Target: archaeal tRNA (cytidine(56)-2'-O)-methyltransferase

Target sequence: MGDIWVLRIGHRPERDKRVTTHVALTARALGAKGIYVDTADPVLEENIRSTVQRFGGDFTIKTGVAWDDVIGSFKGKIVHLTMYGQRADIAIPRIPTDEDILVIVGATKVPMCIYERADFNVSVGNQPHSEISAMAIFLYVYTGGKHLYEYREGGEIAVVPNERGKTVVENRR

Starting minibinder: SSEEEAAARAALGEDLDLSDPFDADIAGAYLVLAELFSAEGAEFLSEEMGEDWSAEEFAAELEEHARLMREIREFYRSQ

All structures, and all calls on whether binding rises, falls or holds, are computed rather than measured.

## Design 1

Carrying Gly41→Phe and Phe75→Trp, the binder probably binds far more strongly than the starting design. Glycine makes no lasting contact, whereas Phe41 reaches the target's Leu25. Trp75 keeps the contact with target Asn126 and extends to Arg87 and Gly125. Both rings plausibly bury more surface, though neither is tested alone. Both substitutions carry forward.

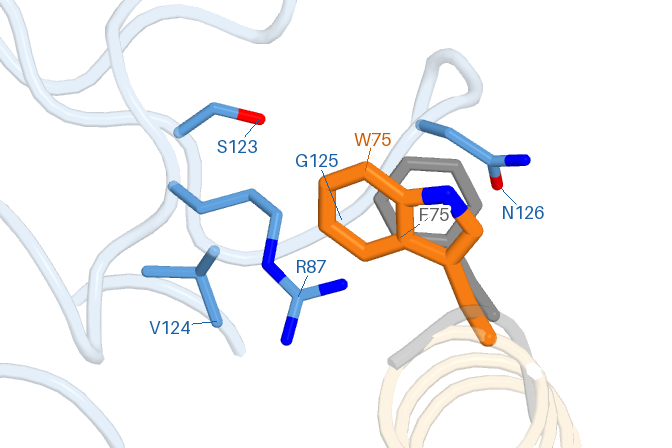
Phe75→Trp near target Arg87, Gly125 and Asn126, with the old side chain gray, the new one orange and target residues blue. These views use one predicted model apiece and draw its polar contacts as dashes; the text follows the consensus of the predictions, so the two can differ.

## Design 2

Versus the best design so far, the Ala7→Arg, Glu35→Val, Phe58→Asp variant is probably the stronger binder. Position 58 trades ring contact with the target's His22 for a salt bridge to Arg18. Val35 gives up a salt bridge to target Lys166 and only grazes nearby hydrophobic residues, while position 7 stays off the interface. The contacts do not single out a cause. All three substitutions carry forward.

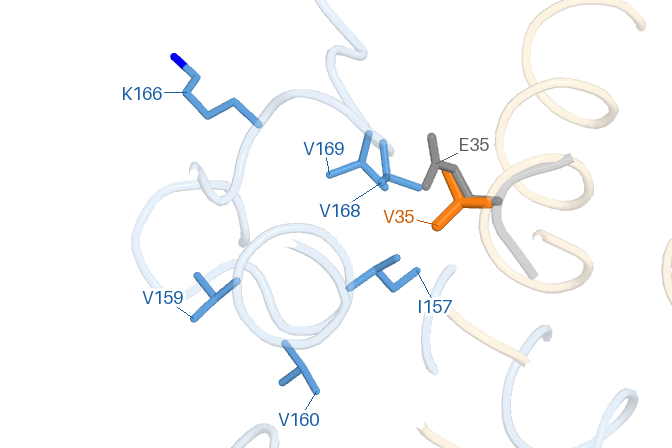
Glu35→Val near target Ile157, Val159, Lys166, Val168 and Val169.

## Design 3

For Ser1→Trp with Tyr76→Glu, the predicted call is greatly reduced binding. Tyr76 lies against the target's Arg87 and Asp89 and hydrogen-bonds to the backbone of Ala88 and Ser123. Glutamate loses those bonds and brings a like charge close to Asp89. That may be costly, but Trp1, which loses serine's slight target contact, could also contribute. Neither is kept.

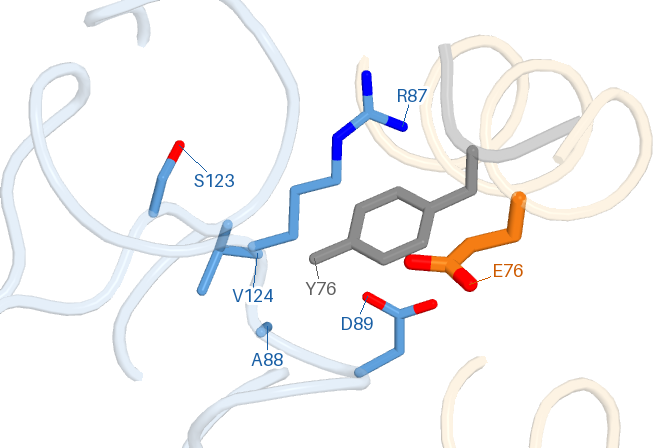
Tyr76→Glu beside target Arg87, Ala88, Asp89 and Ser123.

## Design 4

When introduced together, Ser1→Tyr, Leu45→Phe and Glu48→Trp are predicted to impair binding severely. Trp48 rests on the target's Ser50 and Arg54 but cannot keep the salt bridge to Arg54. Position 45 still touches target Leu25 while the binder's Phe41 no longer does, suggesting crowding between the rings. Tyr1 finds no stable partner. The set is dropped.

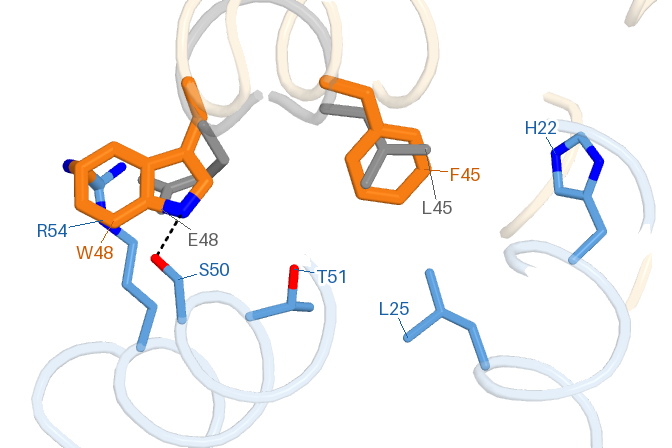
Glu48→Trp and Leu45→Phe with target Leu25, Ser50 and Arg54.

## Design 5

With Glu40→Ile and Ile72→Leu, this binder is expected to bind more weakly than the best design so far. Position 40 stays out of contact. Ile72 fits among the target's Val124, His129 and Ile137, while leucine meets Val124 and Gly125. The two side chains are similarly hydrophobic, so shape may be what matters. Neither substitution is kept.

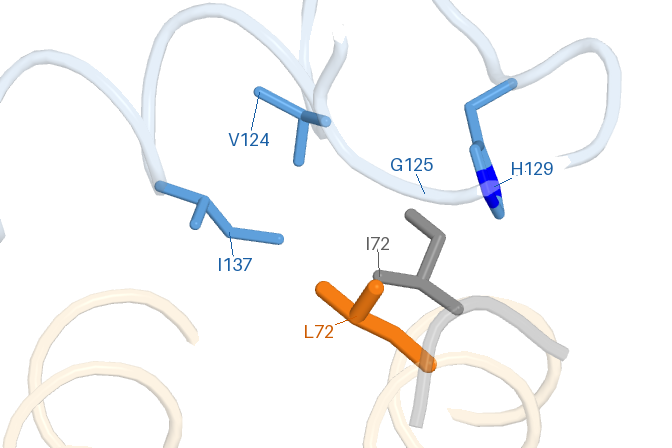
Ile72→Leu among target Val124, Gly125, His129 and Ile137.

## Design 6

The bottom line on Phe37→Ala and Glu51→Ser is much poorer predicted binding. Alanine is too short to replace the ring against the target's His22 and Ile132, and serine loses the salt bridge to target Lys17. Either loss could explain the drop, and both substitutions are discarded.

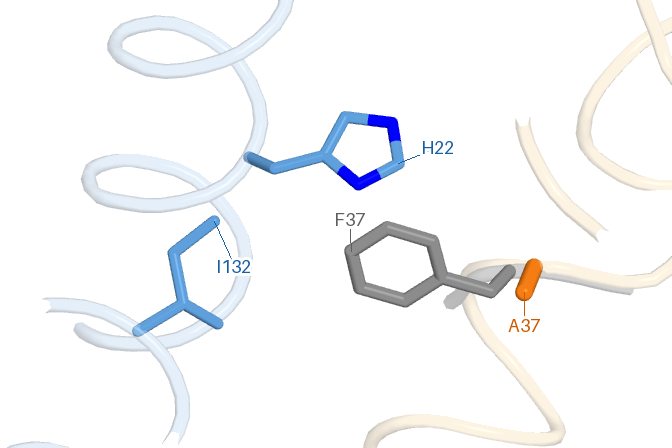
Phe37→Ala beside target His22 and Ile132.

## Design 7

Carrying Asp25→Val and Tyr76→Ser, the binder is probably far weaker than the best design so far. Val25 preserves contact with the target's Tyr140 and Val141, but Ser76 loses all of tyrosine's packing and hydrogen bonds. That is the more visible cause, although removing the charge at position 25 may also matter. The pair is dropped.

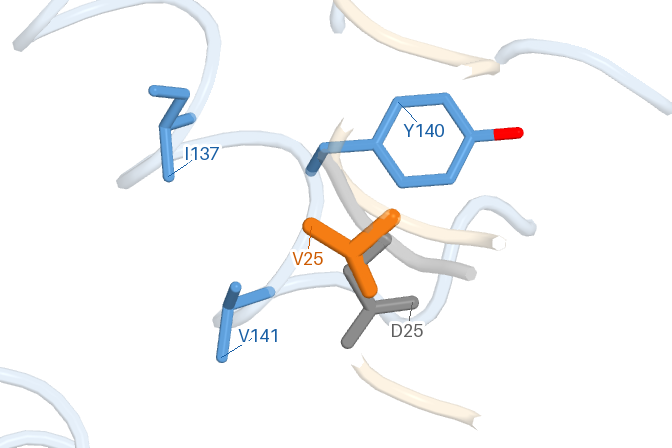
Asp25→Val near target Ile137, Tyr140 and Val141.

## Design 8

Versus the best design so far, the Ile26→Asn, Leu33→Arg variant is probably much the weaker binder. Ile26 covers the target's Ile137, and Leu33 sits among Thr26, Ile132 and Ala136. The variant cannot be placed reliably, so its contacts are unknown. Burying polar or charged groups on this largely nonpolar surface is likely expensive. Neither is kept.

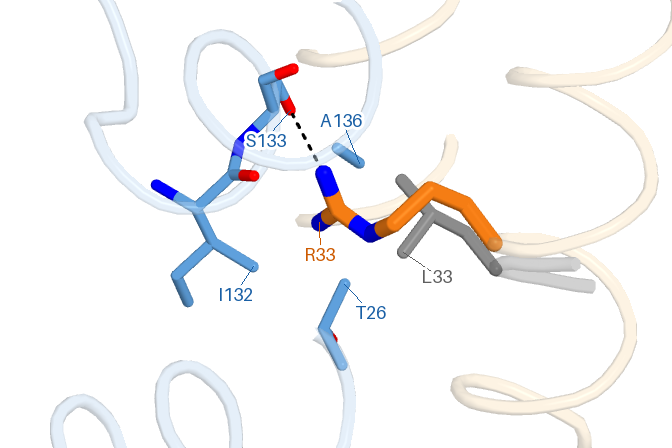
Leu33→Arg with target Thr26, Ile132, Ser133 and Ala136.

## Design 9

For Ala29→Ile with Phe37→His, the prediction is sharply reduced binding. Ile29 loses the target's Ala136, and His37 holds His22 but loses Ile132. The binder shifts, also breaking contacts with target Leu30 and Val141 while gaining others. Position 29 may have room only for a small side chain, though the more polar ring at 37 could share the blame. Both are discarded.

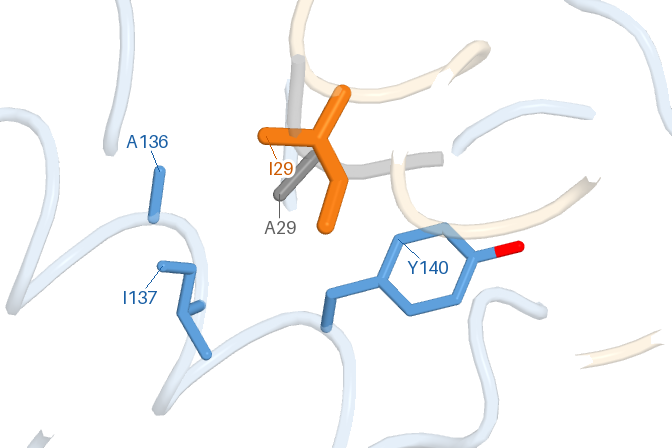
Ala29→Ile facing target Ala136, Ile137 and Tyr140.

## Design 10

When introduced into this binder, Gly28→Tyr and Ile72→Gln greatly impair modelled binding. Glycine only brushes the target's Tyr140, whereas Tyr28 leans on it and on Arg172. Gln72 exchanges packing against target Val124, His129 and Ile137 for a hydrogen bond to the Gly125 backbone. As with leucine, losing isoleucine's fit may outweigh the new contacts. The pair is dropped.

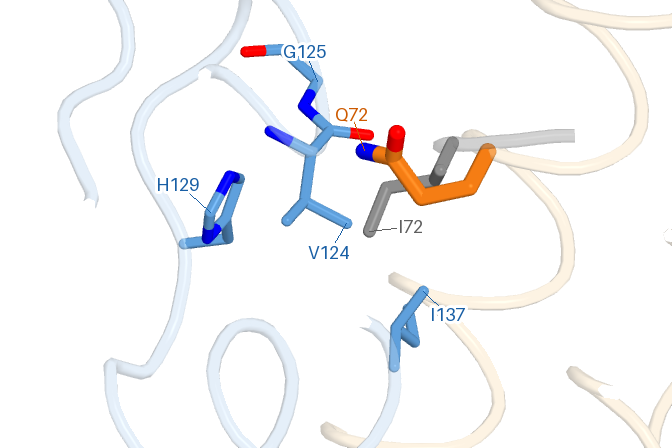
Ile72→Gln among target Val124, Gly125, His129 and Ile137.

## Design 11

With Phe37→Lys, Glu57→Thr and Trp75→Glu, this binder is computed to bind far more weakly than the best design so far. Lys37 loses the target's Ile132 and scarcely reaches His22, Thr57 loses a salt bridge to target Arg18, and Glu75 retains only Arg87 of tryptophan's partners. The binder shifts and its salt bridges rearrange. Lost aromatic packing plausibly contributes, and none of the three is kept.

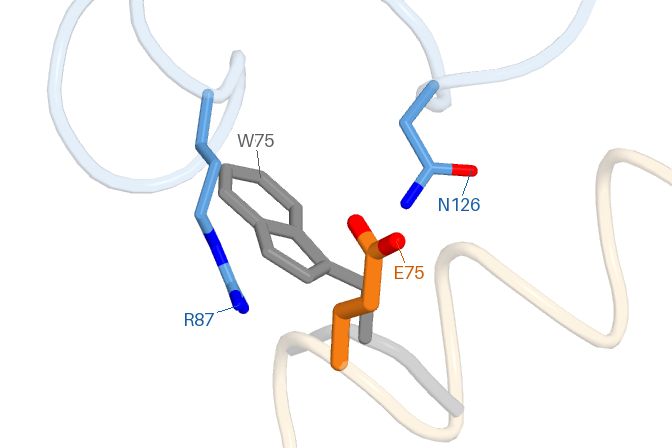
Trp75→Glu near target Arg87 and Asn126, with the old binder overlaid on the new pose.

## Design 12

The bottom line on Val35→Leu and Tyr76→Trp is essentially unchanged predicted binding. Position 35 remains peripheral. Trp76 loses tyrosine's hydrogen bonds but forms others with the target's Arg87 and Val124, and lies against Ala88 and Asp89. Another aromatic residue seems acceptable here, but the best design so far stays as it is.

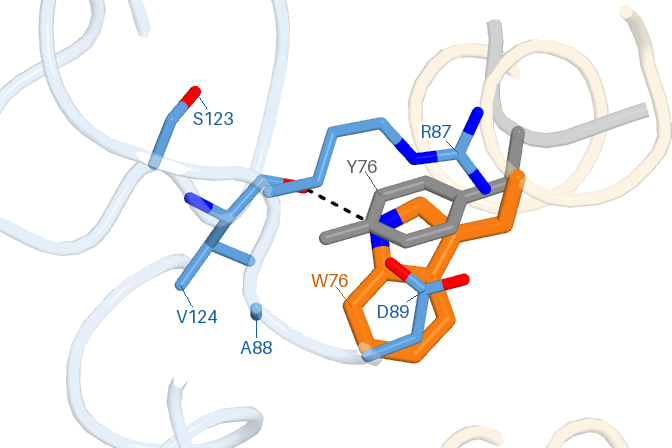
Tyr76→Trp beside target Arg87, Ala88, Asp89 and Val124.

## Design 13

Carrying Trp53→Tyr and His65→Tyr, the binder is probably much weaker than the best design so far. Tyr53 gains a hydrogen bond to the target's Thr21 but loses contact with His22. Tyr65 still touches target Ile132 but lacks histidine's hydrogen bond to Ser133. Being aromatic is apparently not enough at one or both positions. Neither is kept.

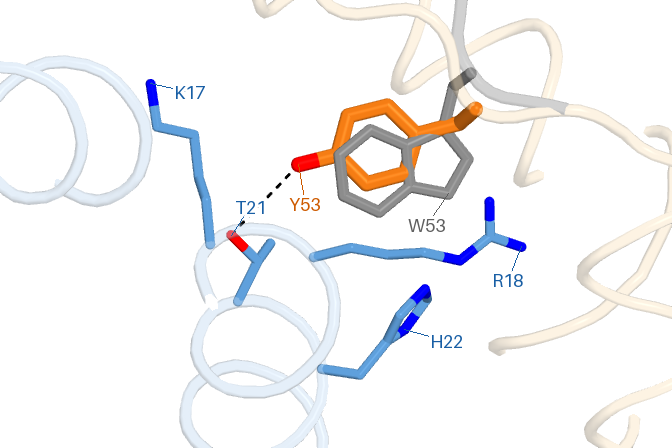
Trp53→Tyr near target Arg18, Thr21 and His22.

## Design 14

Versus the best design so far, the Phe44→Lys, Glu48→Tyr, Tyr76→Glu variant probably binds about equally well. Lys44 leaves the target's Thr51 and Phe55, and Tyr48 takes them over at the cost of the Arg54 salt bridge. Glu76 again sits near target Asp89, now without an overall penalty. Either the other substitutions compensate, or Glu76 costs less than Design 3 suggests. The set does not carry forward.

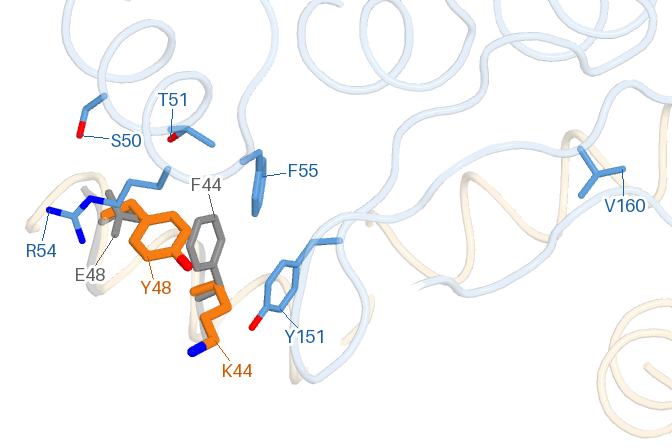
Glu48→Tyr and Phe44→Lys with target Ser50, Thr51, Arg54 and Phe55.

## Design 15

For Asp58→Phe with Leu68→Glu, the predicted call is enhanced binding. Glu68 keeps leucine's contacts with the target's His129 and Ser130 and adds hydrogen bonds to Ser130 and Ser133, whose hydroxyls suit a carboxylate. The restored Phe58 returns to target His22, while the binder's Glu51 takes over the salt bridge to Arg18. Since Phe58 is removed in an earlier improvement, Glu68 is the likelier contributor, though it is not tested alone. Both are kept.

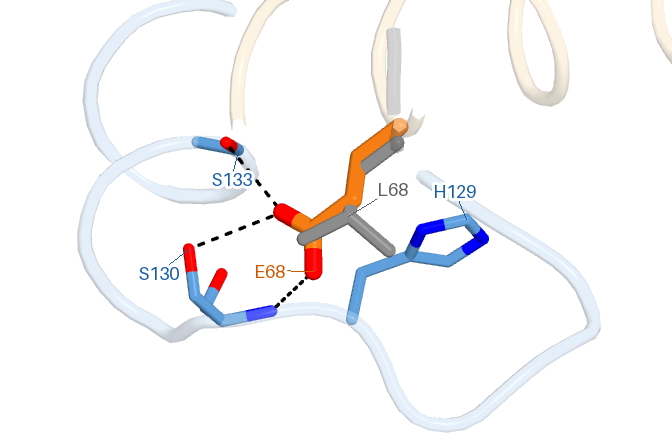
Leu68→Glu beside target His129, Ser130 and Ser133.

## What the predictions favor

Design 15 is the best overall and is predicted to bind far more strongly than the start. It carries Ala7→Arg, Glu35→Val, Gly41→Phe, Leu68→Glu and Phe75→Trp.

Final sequence: SSEEEARARAALGEDLDLSDPFDADIAGAYLVLAVLFSAEFAEFLSEEMGEDWSAEEFAAELEEHAREMREIREWYRSQ

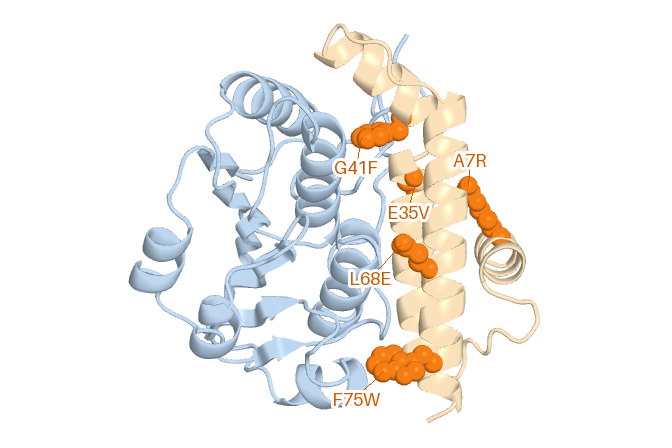
The final complex, with the target pale blue, the binder pale orange and side chains that differ from the start as orange spheres.

Every design changes several residues, so preferences at single positions are inferences. The predictions favor a nonpolar face on the binder's second helix, with Ile26, a small Ala29, Leu33 and Phe37 covering the target's His22, Ile132, Ala136, Ile137 and Tyr140. On the third helix they favor Phe41 against target Leu25 and a ring at 44 or 48 against Thr51 and Phe55. In the following loop, the binder's Trp53 and acidic Glu51 suit the area around target Arg18.

The fourth helix does best with hydrogen-bonding His65 and Glu68 facing the target's Ser130 and Ser133, a branched Ile72, a broad Trp75, and tyrosine or tryptophan as the safer choices at 76. The predictions argue against polar residues at binder positions 26, 33 and 37, extra bulk at 29 or 45, and new hydrogen bonds that come at the cost of close packing.